Interviewer: The target is a putative pterin-4-alpha-carbinolamine dehydratase.

Target sequence: MSEKLTDQQVLDAGLTGWATHDDALHVRFDTGDFAKALALVDAIGAVAEELNHHPDLELGWGRVEVHLTSHDVGGITGRDLTLARRIDELATEAGVRASP

Starting minibinder: SAREEERRIFRMRLRQVAELLEQYPGYDTFLRIRMDVVDDRPSLLIEMTLTGEGEVVDVLLTTEGPPVITIRPAPNQ

A model of the two together, with the target as the first chain:
């Protein structure tokens, strides 16, 4: 269940917009204003607590950056993929796009 | 429950962030949020920097205790 995934397995998950480096998943969402950034972060926090798996987040004016990894295995696991998919759903619902 | 309390704290801290932003309109804003689980308890850290002309406001918000606010001159002023 919580096994470290290979780079190919992560790629096969189809997480468009997410980058893999430093044994972690990374994405940046351009929200257009800070109010949308805060709303997205609030929603991410709720999902993270629901899944008991928590990201690191950085916010600036009009953006949210997300970093996901599983510290117990030192890399990306299915839990990171699950959280990433939920975060993509939240971003879509908020009308925001991942920045390349 | 611990989940309900941590969620309440997170929402309270985000509300405090929003209130601070209203006090510093036009300031360049950066936040770093770390959420962890320690002994089956969520742990929250928010580091906030508000940069305006002439000053920088640093704010630290944690799971427990009051916000720590430091106001300092902007660099090269």
């Amino acid at each position: 269940m919580s096994e470290k995934l290979t780079d190919q397995q992560v790629l096969d998950a189809g997480l468009t917009g997410w980058a893999t480096h430093d044994d972690a998943l990374h994405v940046r969402f351009d929200t257009g204003d800070f109010a949308k950034a805060l709303a997205l972060v609030d929603a991410i926090g709720a999902v993270a607590e629901e899944l008991n798996h928590h990201p690191d987040l950085e916010l600036g004016w009009g953006r949210v950056e997300v970093h996901l990894t599983s510290h117990d295995v030192g890399g990306i696991t299915g839990r990171d993929l699950t959280l990433a998919r939920r975060i993509d759903e939240l971003a879509t619902e908020a009308g925001v796009r991942a920045s390349p | 429950s611990a989940r309900e309390e941590e969620r309440r704290i997170f929402r309270m801290r985000l509300r405090q962030v929003a209130e601070l932003l209203e006090q510093y309109p036009g300031y360049d804003t950066f936040l770093r949020i770390r959420m962890d689980v320690v002994d089956d308890r969520p742990s929250l850290l928010i580091e906030m920097t508000l940069t305006g002309e002439g000053e920088v406001v640093d704010v630290l918000l944690t799971t427990e205790g009051p916000p720590v606010i430091t106001i300092r001159p902007a660099p090269n002023q």

Designer: Every structure and outcome here is predicted, and none is measured.

Interviewer: The first design combines Ile33Val and Arg34Ser in the binder's first strand. Ile33 touches target Leu57 and Leu59 and makes a backbone hydrogen bond with Leu57; Arg34 forms a salt bridge with target Asp56. Is predicted binding up, down or flat?

Designer: Far down, with no reliable bound structure. Lost packing or lost charge pairing could be responsible, but this design cannot separate them.

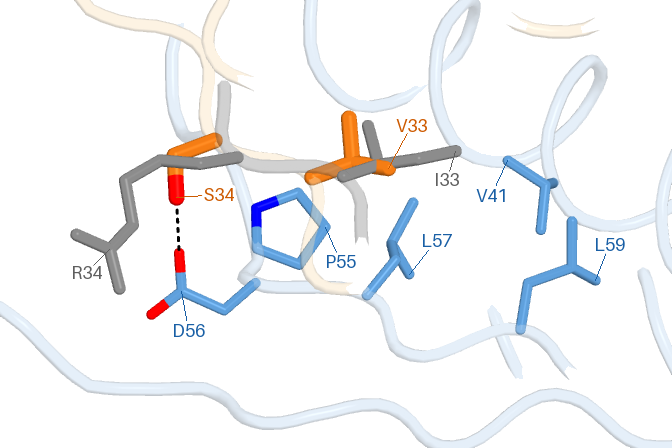
Ile33Val and Arg34Ser near target Asp56, Leu57 and Leu59, with old side chains gray, new ones orange and target residues blue. The close-ups each come from a single predicted structure, whose polar contacts are dashed; the description keeps to bonds found in a majority of the models.

Interviewer: Arg3, in the binder's first helix, hydrogen-bonds to the backbone of target Glu49. Does Arg3Thr loosen the binder's hold?

Designer: Yes, the predicted hold is reduced, and the binder's placement becomes uncertain. A short, branched side chain may suit this helical position poorly.

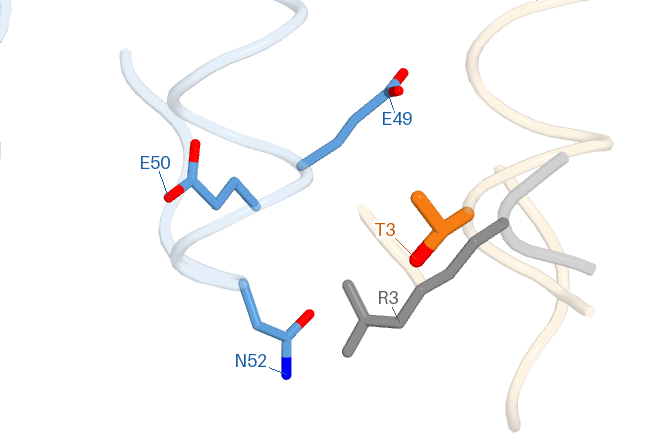
Arg3Thr near target Glu49, Glu50 and Asn52.

Interviewer: Binder Phe30 lies against target Glu58, and Ile33 against the two target leucines. Are Phe30Leu and Ile33Phe together a help, a hindrance or neither?

Designer: A large predicted hindrance, leaving no convincing complex. A ring at 33 may crowd the leucines, though either mutation could contribute.

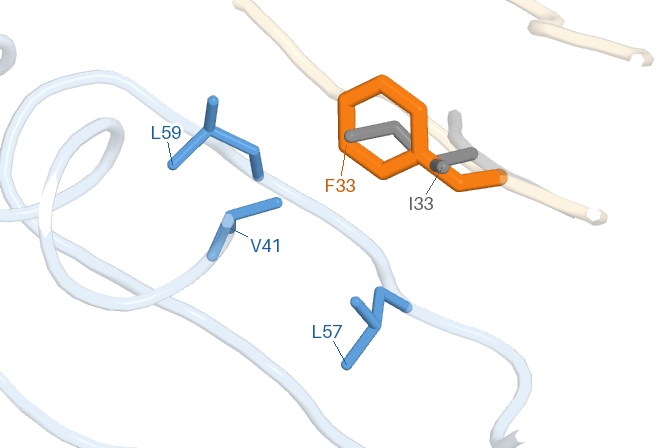
Ile33Phe near target Val41, Leu57 and Leu59.

Interviewer: Val37, on the binder's strand, grazes target Asn52 and His54. What is the predicted effect of Val37Gln?

Designer: Neutral. Glutamine only brushes Asn52, suggesting a peripheral position, while binder Leu14 gains contact with target Val41. The starting design remains the running best.

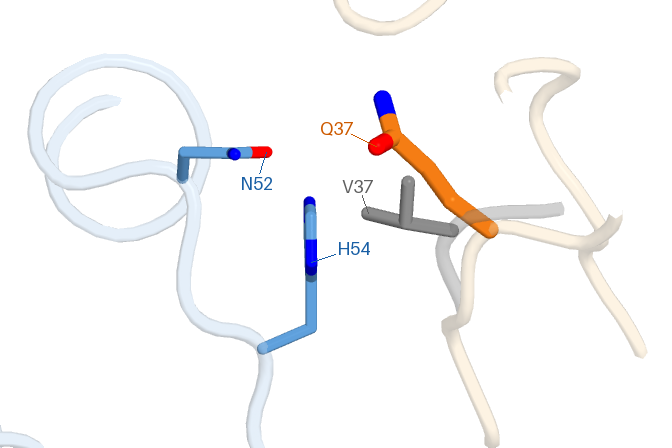
Val37Gln near target Asn52 and His54.

Interviewer: Ile33Arg replaces the binder residue resting on target Leu57 and Leu59. Up, down or flat?

Designer: Predicted binding is far down, and no dependable arrangement emerges. A long, charged side chain is probably costly to bury against leucines.

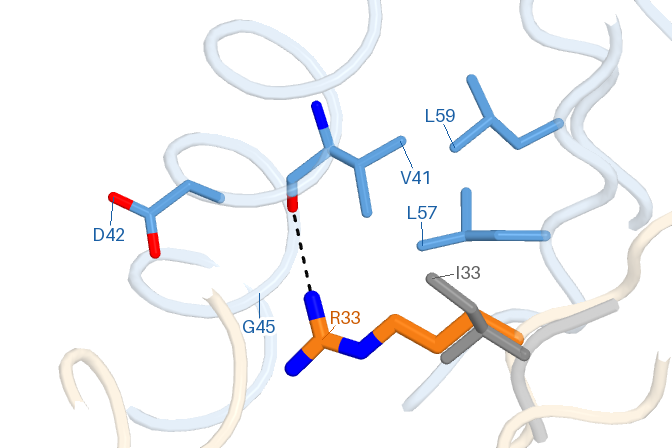
Ile33Arg near target Val41, Asp42, Leu57 and Leu59.

Interviewer: Binder Leu31 touches target Phe34 and Leu59, and its strand backbone hydrogen-bonds to Leu59. Does Leu31Phe weaken the hold?

Designer: Yes, the predicted hold is greatly reduced, with no trustworthy placement. The rigid ring may be too bulky to let the strands pair.

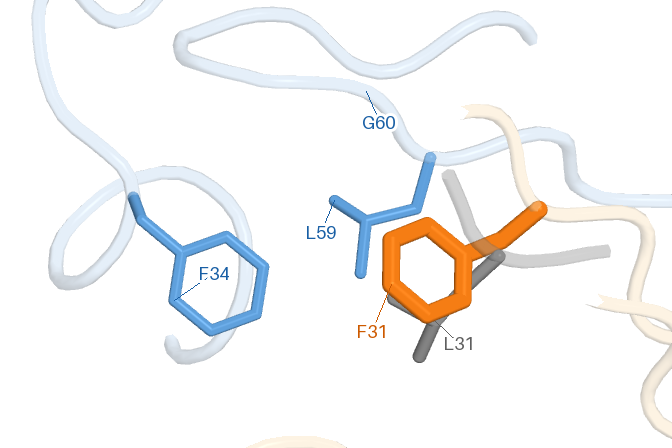
Leu31Phe near target Phe34, Leu59 and Gly60.

Interviewer: Thr29, early in the binder's strand, rests on target Phe34. What is your verdict on Thr29Pro?

Designer: A large predicted help, making this the running best. Proline keeps the Phe34 contact, and binder Leu14 now meets target Val41. Proline's nonpolar ring may suit the aromatic surface, and its restricted backbone may steady the strand.

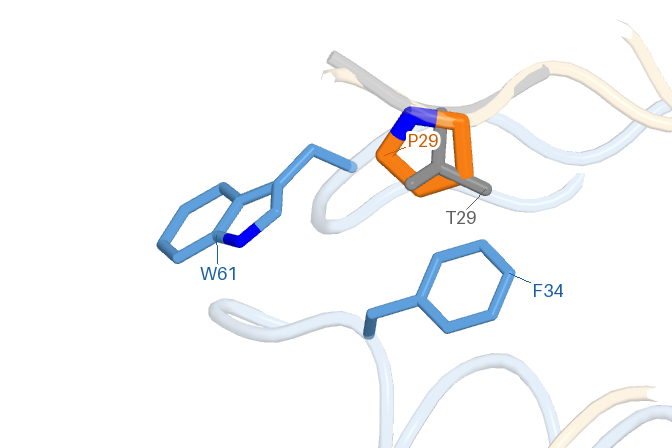
Thr29Pro near target Phe34 and Trp61.

Interviewer: In that running best, helix residue Arg7 forms a salt bridge and hydrogen bond with target Asp42 and touches target Ala46 and Glu49. Binder Arg32 pairs with target Glu58. What is the effect of Arg7Ser with Arg32Ser?

Designer: Strongly negative, as predicted. Ser7 only skims target Glu49, and Ser32 target Leu57 and Glu58. Losing two salt bridges probably outweighs a new contact between binder Phe30 and target Arg63.

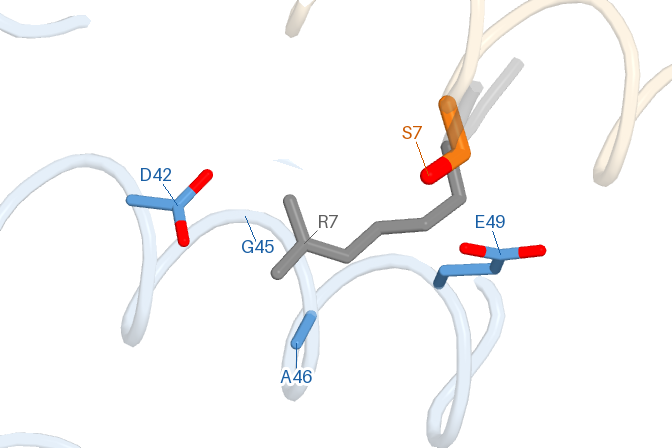
Arg7Ser near target Asp42, Ala46 and Glu49.

Interviewer: Arg7Thr alone replaces that partner of target Asp42. Up, down or flat?

Designer: Predicted binding is down. Threonine scarcely reaches target Glu49, and binder Glu6 loses its hydrogen bond to target His54. Arginine's reach and charge seem to matter here.

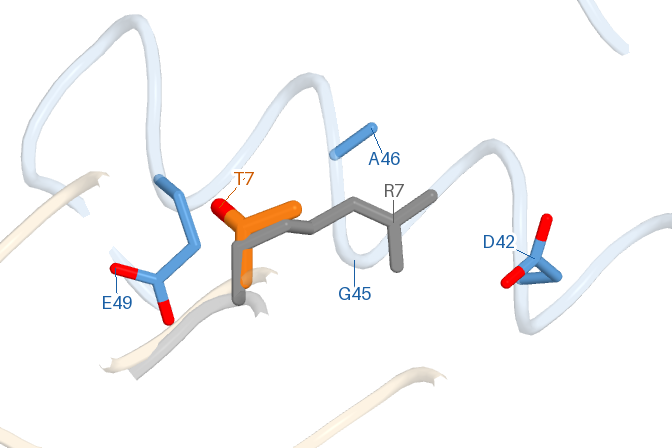
Arg7Thr near target Asp42, Ala46 and Glu49.

Interviewer: Does Ile33Met, at the binder position contacting target Leu57 and Leu59, reduce the hold?

Designer: Yes, the modelled hold falls sharply. Methionine keeps the backbone bond and touches target Val41 and Leu57, but loses Leu59. Binder Leu14 also loses Val41, while binder Arg34 settles against target Asp56. Shape apparently matters as well as hydrophobicity.

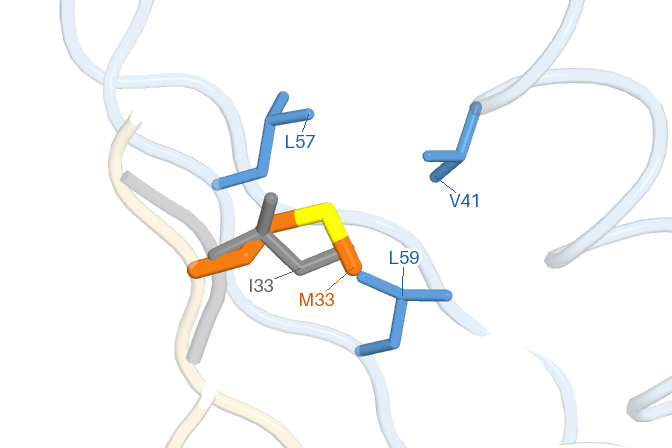
Ile33Met near target Val41, Leu57 and Leu59.

Interviewer: Binder Arg3 currently lies against target Glu49 and Asn52. Is Arg3Asn a help, a hindrance or neither?

Designer: Neither, in the predictions, so it is not kept. Asparagine retains both contacts and hydrogen-bonds to Asn52, while binder Glu6 loses its contacts with target His54. Gains and losses may cancel.

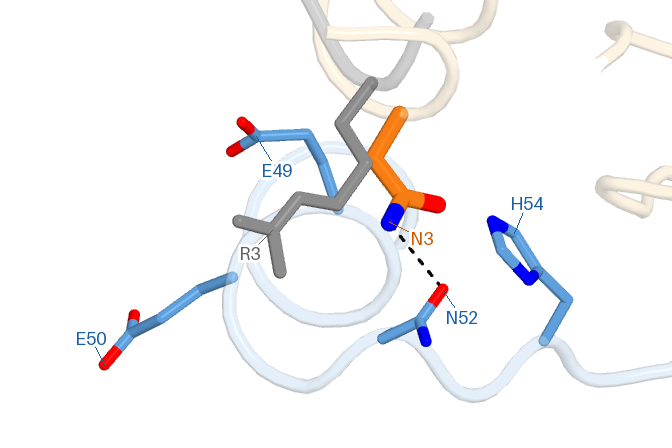
Arg3Asn near target Glu49, Asn52 and His54.

Interviewer: Glu64 sits in a binder loop without lasting target contact. What is the predicted effect of Glu64Asp?

Designer: Neutral. Aspartate keeps the charge and likewise makes no steady contact, which probably explains it. The running best stands.

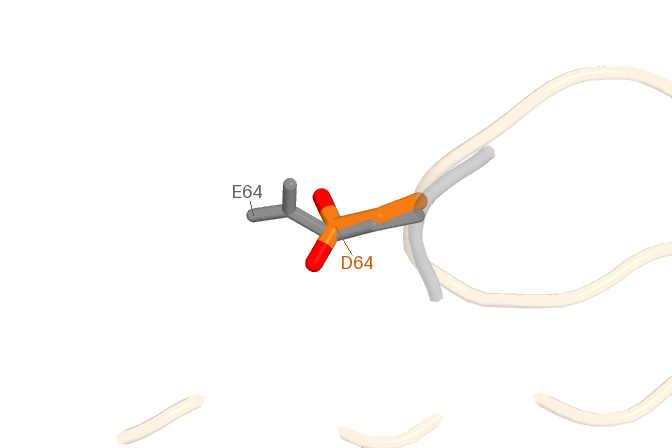
Glu64Asp, with no target residue close enough to be drawn.

Interviewer: Binder Arg7 pairs with target Asp42, and Met35, on the binder's strand, touches target His54 and Pro55. Up, down or flat after Arg7Ala with Met35Val?

Designer: Down, by prediction. Ala7 keeps only target Glu49, Val35 keeps only His54, and binder Phe10 loses target Val41. Either shortened side chain could account for the drop.

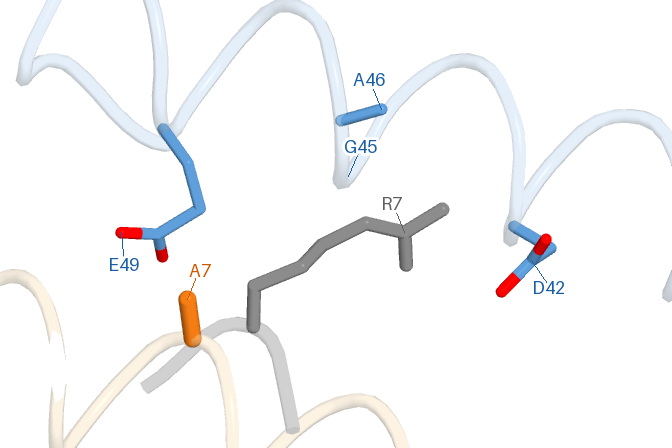
Arg7Ala near target Asp42, Ala46 and Glu49.

Interviewer: Phe10, on the binder's helix, sits against target Val41 and Gly45. Does Phe10Tyr loosen the hold?

Designer: Yes, the computed hold is much weaker. Yet tyrosine keeps those contacts, adds target Asp42 and hydrogen-bonds to the Val41 backbone, so the contacts don't explain it. Burying the hydroxyl may cost more than its bond repays.

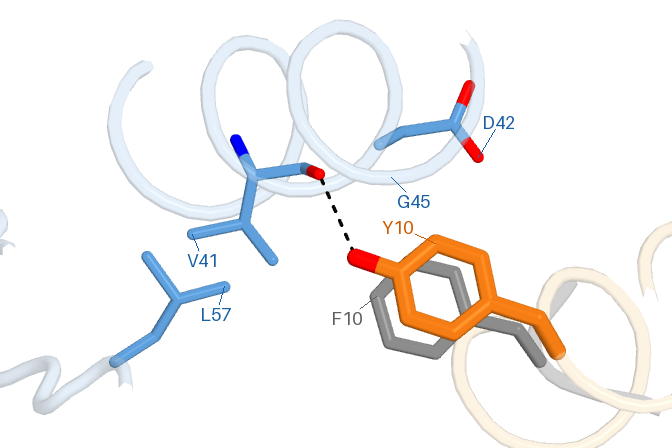
Phe10Tyr near target Val41, Asp42 and Gly45.

Interviewer: What is your verdict on Ile33Glu, where the binder's isoleucine meets target Leu57 and Leu59?

Designer: A large predicted hindrance, with no well-defined complex. This nonpolar patch seems to reject either charge.

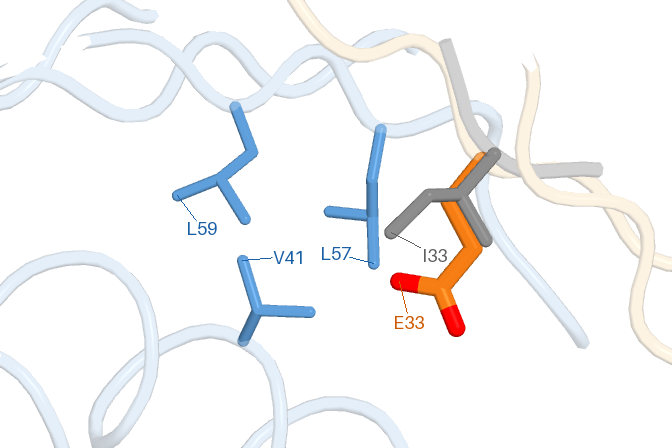
Ile33Glu near target Val41, Leu57 and Leu59.

Interviewer: Glu6, on the binder's helix, touches and hydrogen-bonds to target His54; binder Leu31 contacts target Phe34 and Leu59. What is the predicted effect of Glu6Leu with Leu31Val?

Designer: Positive, and both join the running best. Leu6 rests on His54 without the hydrogen bond, Val31 preserves leucine's contacts and backbone bond, and binder Val17 now reaches Phe34. The smaller valine may let the helix approach, but neither mutation can be credited alone.

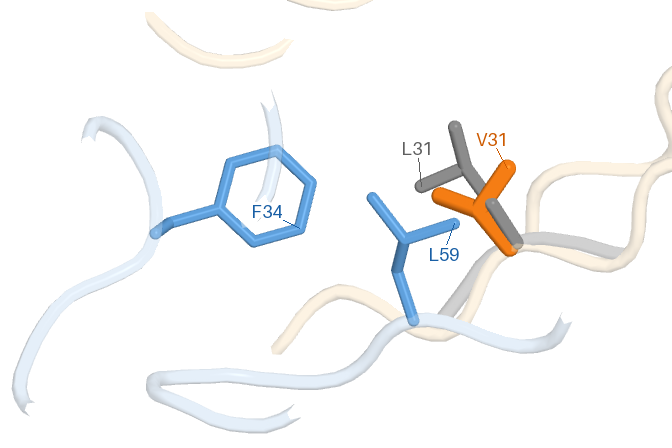
Leu31Val near target Phe34 and Leu59.

Interviewer: Glu4, on the same helix, only brushes target Glu49. Up, down or flat after Glu4Arg?

Designer: Predicted binding is up, and the mutation is kept. Arginine also only brushes Glu49, so direct contacts offer no explanation. A positive charge may better complement the acidic target helix.

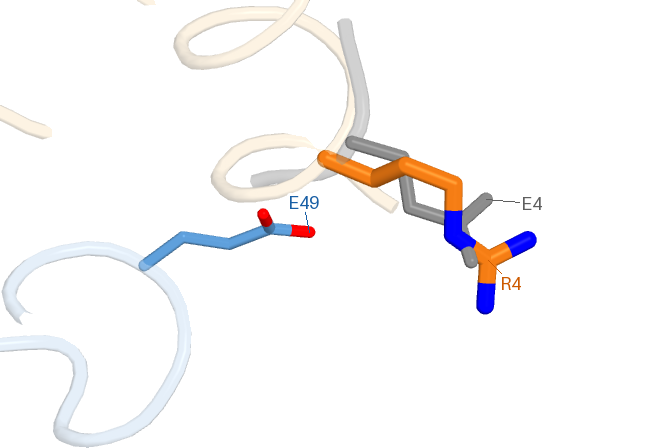
Glu4Arg near target Glu49.

Interviewer: Which design is best overall?

Designer: The one carrying Glu4Arg, Glu6Leu, Thr29Pro and Leu31Val. It ranks far above the start, with a confidently predicted interface.

Its sequence: SARRELRRIFRMRLRQVAELLEQYPGYDPFVRIRMDVVDDRPSLLIEMTLTGEGEVVDVLLTTEGPPVITIRPAPNQ

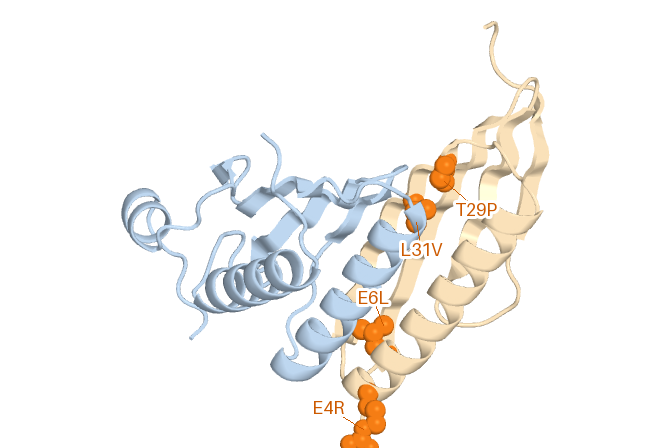
The whole final complex, with the target pale blue, the binder pale orange and side chains that differ from the start as orange spheres.

Interviewer: What does this target want from a binder?

Designer: The predictions favor a strand whose positions 31 and 33 pair with the backbone of target Leu59 and Leu57. Isoleucine is preferred at 33, valine or leucine fits at 31, and proline suits 29, against target Phe34 and Trp61. Binder Arg32 pairs with target Glu58 and binder Met35 covers target His54 and Pro55, though neither contribution is isolated.

On the binder's helix, they favor phenylalanine at 10 against target Val41 and Gly45, arginine at 7 reaching target Asp42, and arginine over glutamate at 4. Nonpolar side chains at 6, 14, 17 and 21 complete the modelled packing. They disfavor charge or methionine at 33, phenylalanine at 31, tyrosine at 10, threonine at 3 and short side chains at 7.